Student: The target is a protein of the "sensors of blue-light using FAD" family, from Erythrobacteraceae.

Target sequence: MERLIYTSTAAENLSSPDVFAIVAQSERNNSASGIGGFLIHSGGRFLQLLEGPALRLEALMAEIEADARHHGVEVIYRAPAEETWFPDWDMKPLISFSGTPGLEELREVLAEKDPSGEIMGHVLSFLEGPAPR

Starting minibinder: GRVERFEIRPEDDGVYFVGEYVEDDDDDDDDDDDDDDARGTVTIRMYRRNGRRVRPTRMIFPVESRREYRALLEAMRRYAEEDRERIRELRRQ

Predicted starting complex, target first:
């Protein structure tokens, strides 16, 4: 089992309908693959947390890197995982403008599962805008 | 702002959507030429009638125009029909 976070820049013509299709398809597919996590689309960028079997994540990341709907894929966190943190999150969209209700549920999970706050730190930095120069 | 409610519910099993579009209405004088500039927020609840989950999947999308809102509605309709067809194919097995 592994857990990773990547960020990327959405393609210039990627619209909310396109993001909807990504999220809806992911929700349908996740239980068969044993992959869970969440996706945030904000400010023309994506952040996605993925957790699951390492071989499945490797294959999925190759598909993600080849996907023309975004570019600049950068893995910013990767670690072994002994358990899923998001067992009921088939691919939860957390599309937010200002810390809306979707983040509340994420905070509850991460407060228990990741006491260091490293993952929530990545999420908050992403939502507040591009990384400082 | 203006609120438009929607429901996209095929007759058969599969996903359906309930939600609303809330237009950003900050009282500027944009309504003459600004269908393109009618920004807003679409809140979507996606229900799966045959899934193990009873709570909806909630999605919140910014839209930059009413055109984009309508495109999002069409994407939901298409997905619901595709999901319905997928379920019908699975039942034939």
């Amino acid at each position: 089992m592994e857990r990773l976070i990547y960020t990327s820049t959405a393609a210039e013509n990627l619209s909310s309908p396109d993001v909807f299709a990504i999220v809806a398809q992911s929700e349908r597919n996740n239980s068969a693959s044993g992959i869970g996590g969440f996706l945030i689309h904000s400010g023309g960028r994506f952040l996605q947390l993925l957790e699951g079997p390492a071989l499945r994540l490797e294959a999925l990341m190759a598909e993600i890197e080849a996907d023309a709907r975004h570019h600049g894929v950068e893995v910013i966190y990767r670690a072994p995982a002994e358990e899923t943190w998001f067992p009921d999150w088939d691919m939860k969209p957390l599309i937010s403008f200002s810390g809306t209700p979707g983040l509340e549920e994420l905070r509850e999970v991460l407060a228990e599962k990741d006491p260091s706050g490293e993952i929530m730190g990545h999420v908050l930095s992403f939502l507040e805008g591009p990384a400082p120069r | 702002g203006r609120v438009e409610r929607f429901e996209i519910r095929p007759e058969d099993d599969g996903v359906y959507f309930v939600g609303e579009y809330v237009e950003d209405d900050d009282d500027d004088d944009d309504d003459d030429d600004d269908d393109d500039d009618a920004r807003g927020t679409v809140t979507i609840r996606m229900y799966r009638r045959n899934g193990r989950r009873v709570r909806p999947t909630r999605m919140i999308f910014p839209v930059e125009s009413r055109r984009e809102y309508r495109a999002l509605l069409e994407a939901m309709r298409r997905y619901a029909e595709e999901d319905r067809e997928r379920i019908r194919e699975l039942r034939r097995q």

All structures and binding effects here are computed predictions, not measurements.

If the binder acquires R48D/E68K, which way does binding move?

Tutor: Sharply downward, the prediction says. The binder's strand residue R48 forms a salt bridge with target E27, and its helix residue E68 hydrogen-bonds to target S16's backbone. With both charges reversed, no reliable pose emerges. Aspartate may repel E27.

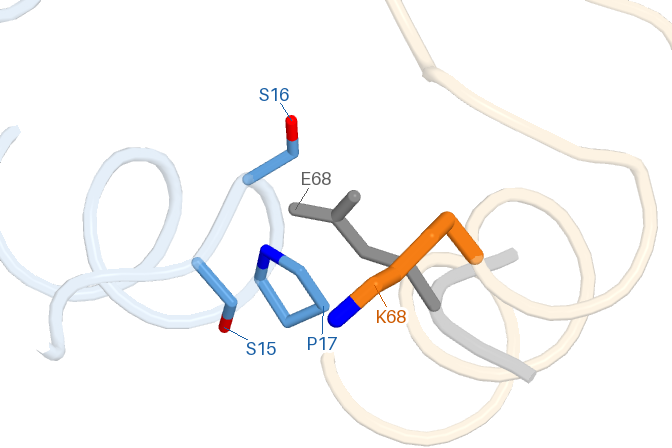
E68K near target S15, S16 and P17, with the old side chain gray, the new orange and target residues blue. These views use one predicted model apiece and draw its polar contacts as dashes; some don't hold up in repeat predictions, and the text doesn't count them.

Student: Does R48Q/E68P outperform the parent, our best design so far?

Tutor: No, it is predicted to underperform. Q48 only grazes target S31, and P68 target P17. The salt bridge and E68's hydrogen bond disappear, and the binder shifts.

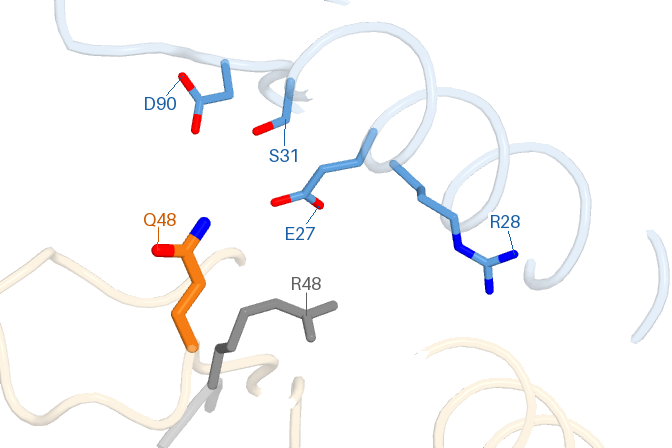
R48Q near target E27, R28, S31 and D90.

Student: Does F61L/R86Y leave binding unchanged?

Tutor: Essentially yes, as modelled. On the binder's fourth strand, leucine keeps phenylalanine's contacts with target S16, V19 and F20, losing I95. On the helix, Y86 still lies against target R28, without the like charge. Gains and losses may cancel; the parent stays.

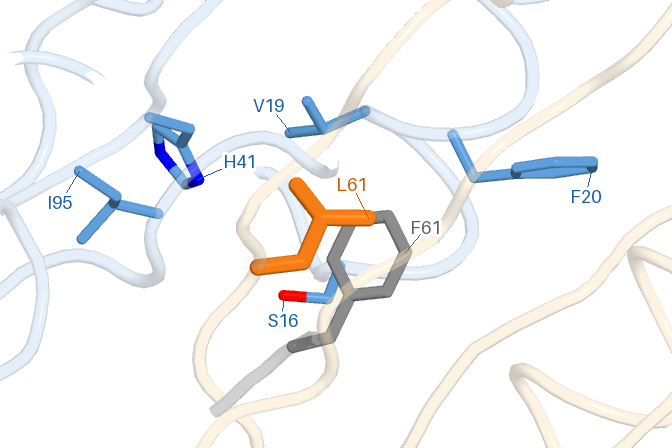
F61L among target S16, V19, F20, H41 and I95.

Student: Can I order M76R/Y79A without worrying about losing binding?

Tutor: No, expect a steep drop. Both helix residues cover target F20, and Y79 also reaches A24 and R28. The mutant has no dependable pose, plausibly because it adds charge and removes a ring at a hydrophobic patch.

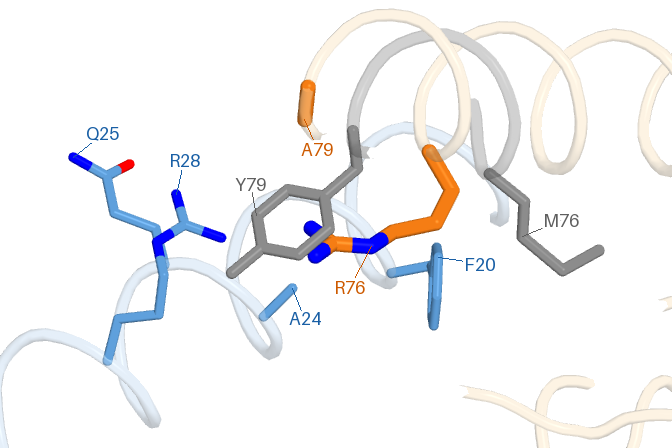
Y79A and M76R near target F20, A24, Q25 and R28.

Student: Suppose we introduce V63M/L72N. What happens?

Tutor: Predicted binding weakens greatly. The binder's V63 hardly reaches target S16, but its helix residue L72 rests on target P17 and F20. Polar asparagine probably suits those rings poorly, though there is no trustworthy pose to inspect.

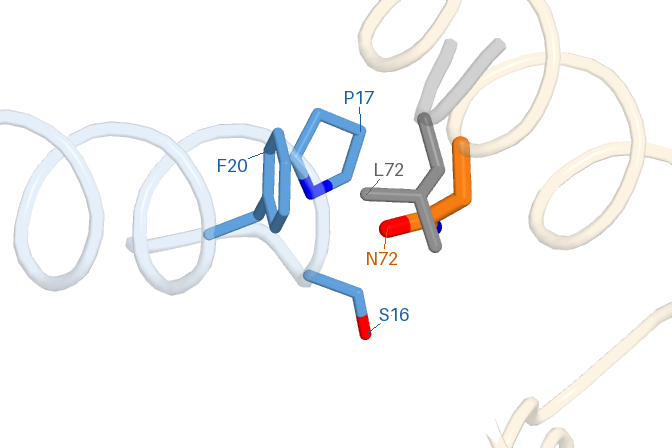
L72N near target S16, P17 and F20.

Student: Is T43R/P56E a stronger or weaker binder than the parent?

Tutor: Stronger, by prediction. Neither old strand residue has a steady target contact. R43 now meets target P101 and forms a salt bridge with E105. E56 pairs backbone to backbone with target W89, despite the like-charged D90 nearby. Replacing proline frees a backbone NH, which may help. This becomes the parent.

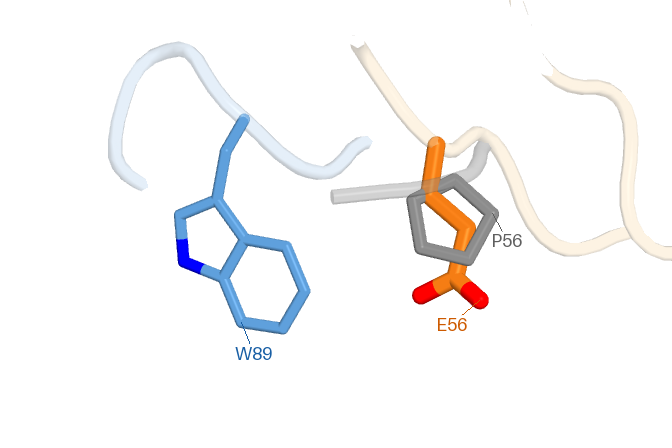
P56E beside target W89, with the old binder laid onto the new pose.

Student: If that parent acquires Y79F/R86Y, where does binding go?

Tutor: Upward, most likely. F79 gives up tyrosine's hydrogen bonds to target A24 and R28 but still packs against both and F20, so the ring seems to matter more than the hydroxyl. Y86 removes a positive charge beside R28, and binder I60 gains a backbone bond with target S96. Both mutations carry forward.

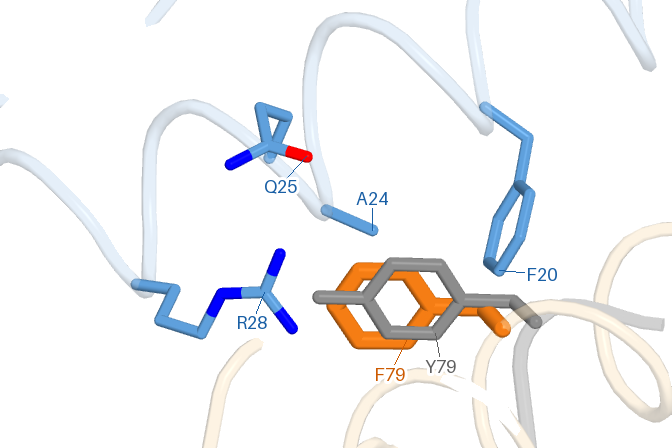
Y79F near target F20, A24, Q25 and R28.

Student: Does E56P/F61Y outperform the new parent?

Tutor: No, it falls far short in the prediction. The parent's E56 now bonds to target K92's backbone, and proline loses that link. Y61 adds target I95 to its contacts, but the binder moves and R43's salt bridge to E105 breaks.

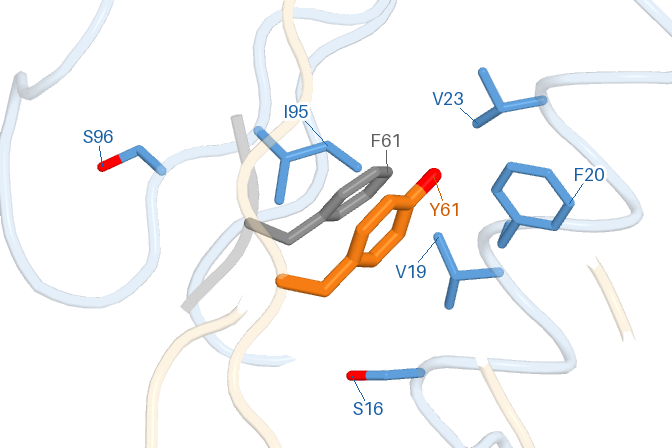
F61Y among target S16, V19, F20, V23, I95 and S96.

Student: Does R48Y/F61M leave binding unchanged?

Tutor: No, computed binding goes down. Y48 scarcely reaches target E27, so the salt bridge is gone. M61 keeps target V19 and F20 but trades S16 for L94. Either mutation could be responsible.

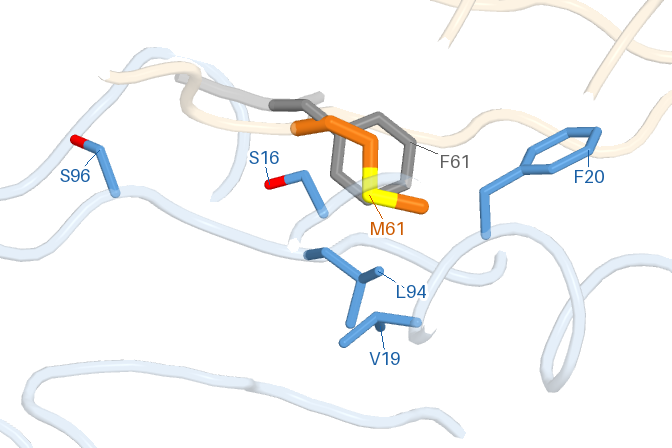
F61M among target S16, V19, F20, L94 and S96.

Student: Can I order T57D/E82Y without risking binding?

Tutor: No, a large loss is predicted. Strand residue T57 only brushes target E27; aspartate instead forms a salt bridge with target K92. Yet the pose shifts, and binder R43 loses E105, so the new bridge may come at the expense of others. Helix position 82 grazes target R28 either way.

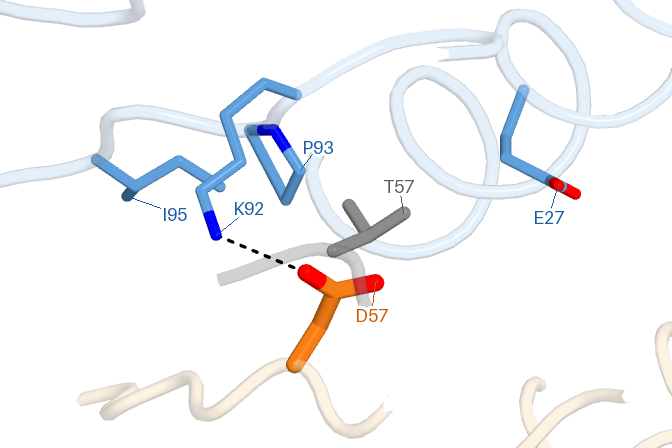
T57D near target E27, K92, P93 and I95.

Student: What would happen with A75G/E82Y?

Tutor: Binding would probably weaken. Y82 does settle against target R28 here, but G75 largely loses alanine's contact with target F20. Glycine removes a methyl group and may also loosen the binder's helix.

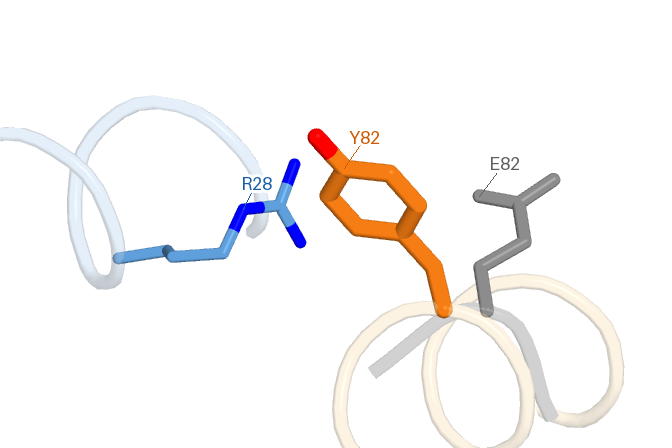
E82Y beside target R28.

Student: Is D83W/Y86G stronger or weaker?

Tutor: Weaker, as modelled. On the binder's helix, D83's salt bridge to target R28 gives way to tryptophan packing, while G86 loses most of tyrosine's contact with it. R28 may prefer an acid and a ring together.

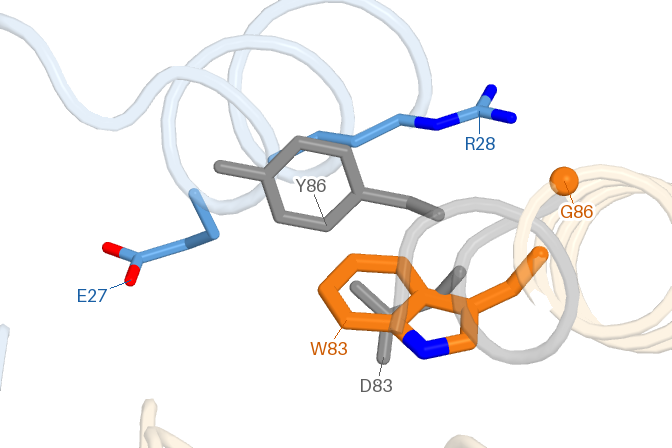
D83W and Y86G near target E27 and R28.

Student: Which way does R48N/L72S move binding?

Tutor: Far downward, most likely. It replaces the binder's salt-bridge partner for target E27 and the leucine over target P17 and F20. No convincing pose remains, as in the earlier mutant with a polar residue at 72.

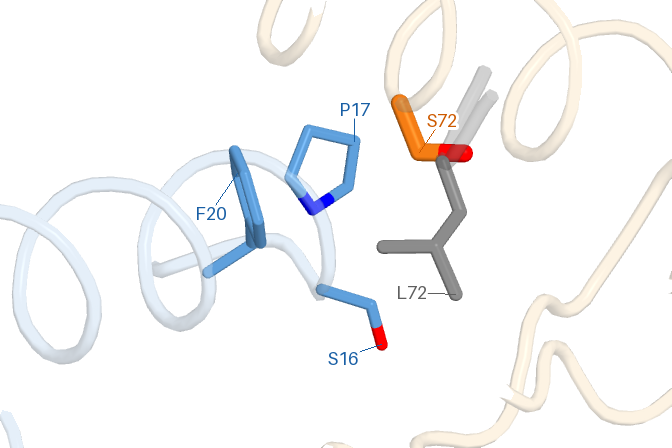
L72S near target S16, P17 and F20.

Student: Does T57Y/L72Y outperform the parent?

Tutor: No, it is predicted to do much worse. Y57 gains a hydrogen bond to target E27 and packing with P93, while Y72 adds target S16 to P17 and F20. But binder R43 and R55 lose their salt bridges to E105 and E27. The bulky rings may disturb the fit, though the contacts don't clearly explain so large a drop.

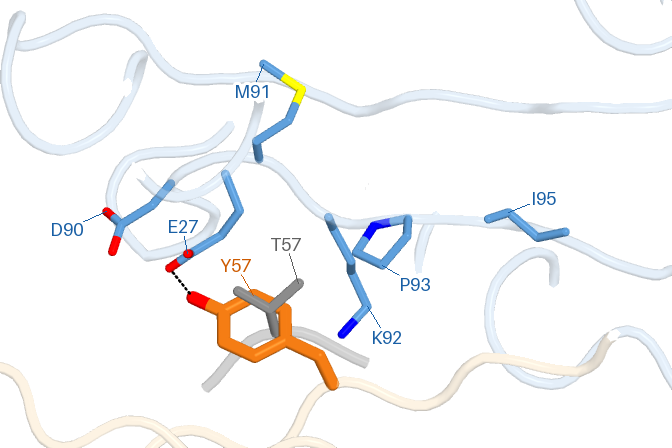
T57Y near target E27, D90, M91, K92, P93 and I95.

Student: Does R48M/E56Y leave binding unchanged?

Tutor: Yes, roughly, in the prediction. M48 packs against target E27 without a salt bridge, and Y56 loses the backbone bond to target K92. Neither bond appears indispensable, and methionine may supply packing that the other replacements at 48 don't. The parent stays.

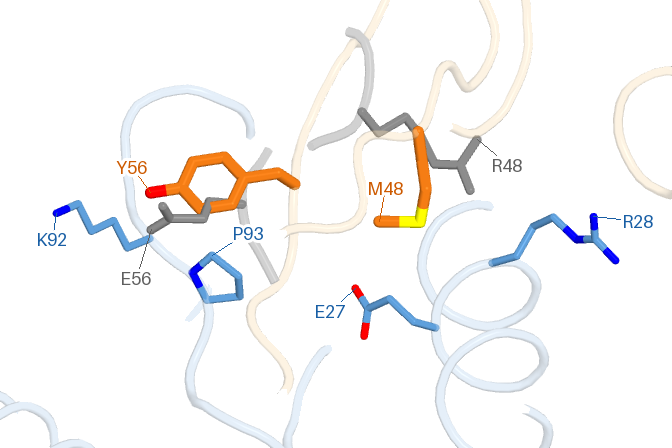
R48M and E56Y near target E27, R28, K92 and P93.

Student: Can I order R53E/F79I without losing binding?

Tutor: No, binding likely drops. Strand residue R53 rests on target W89, whereas E53 just skims the like-charged D90. I79 keeps target F20 and A24 but misses R28, perhaps for lack of the ring's reach.

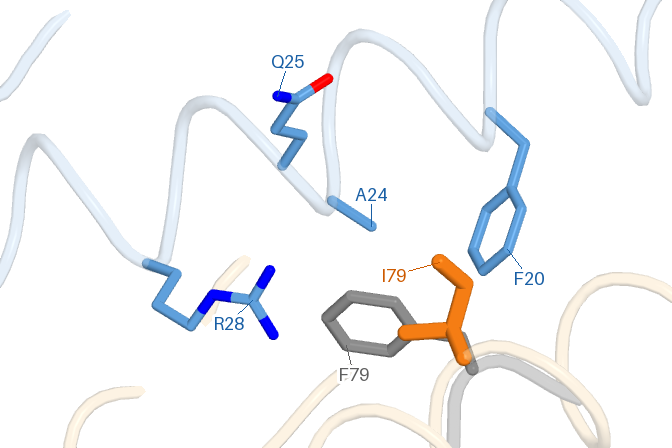
F79I near target F20, A24, Q25 and R28.

Student: Suppose we introduce E56Q/P62I?

Tutor: Binding would likely improve. The binder shifts, and Q56 bonds to target D88's backbone instead of K92's. Where P62 contacted target S16 and S98, I62 pairs with the backbone of target H41 and packs against S42 and L127. Removing proline plausibly lets the fourth strand join the target's sheet, though neither mutation is tested alone. This is the new parent.

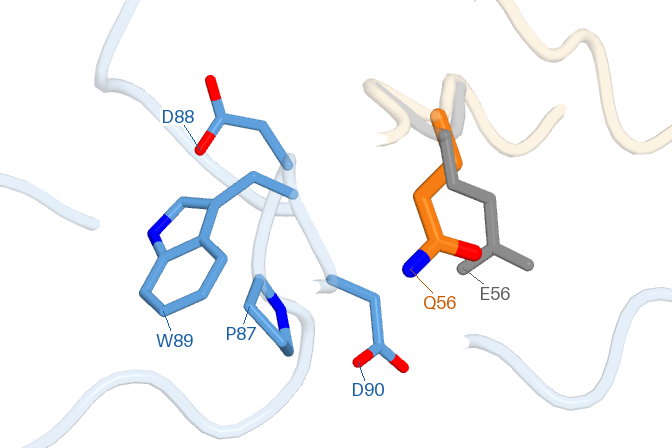
E56Q near target P87, D88, W89 and D90, with the old binder laid onto the new pose.

Student: Is T57Y/M59I stronger or weaker than that parent?

Tutor: Much weaker, by prediction. Y57 packs against target E27, which threonine only grazes, but on the same strand I59 keeps target V23 and loses F20. The binder shifts, and its E20 and R43 lose hydrogen bonds to the target loop at G102 and T100.

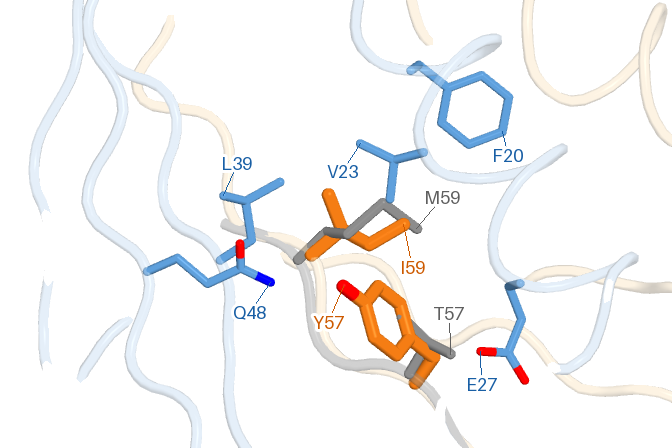
T57Y and M59I near target F20, V23, E27, L39 and Q48.

Student: Which design comes out best?

Tutor: The one carrying T43R/P56Q/P62I/Y79F/R86Y relative to the start. It is predicted to bind far better, with a confidently modelled interface.

Final sequence: GRVERFEIRPEDDGVYFVGEYVEDDDDDDDDDDDDDDARGTVRIRMYRRNGRRVRQTRMIFIVESRREYRALLEAMRRFAEEDREYIRELRRQ

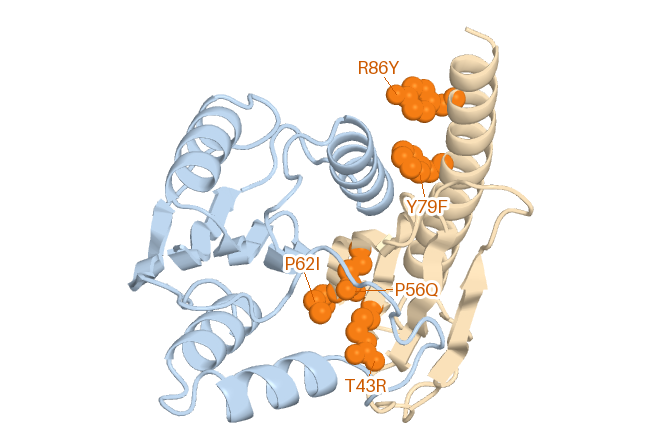
The final complex, with the target pale blue, the binder pale orange and side chains that differ from the start as orange spheres.

Student: So what does this target want from a binder?

Tutor: The predictions favor hydrophobic cover for the target helix around F20, supplied by binder F17, M59, F61, A75, M76 and F79, with leucine kept at 72. They also favor a fourth strand without proline at 56 or 62, whose backbone at 58, 60 and 62 pairs with target L39 and H41.

Around that core, they favor R43 facing target E105, arginine or perhaps methionine at 48 facing E27, and D83 and Y86 beside R28.

Since mutations come in pairs, individual blame is uncertain. Still, the predictions discourage polar residues at 72, charge at 76, glycine at 75 or 86, losing the ring at 79, aspartate at 48, and tyrosine or aspartate at 57.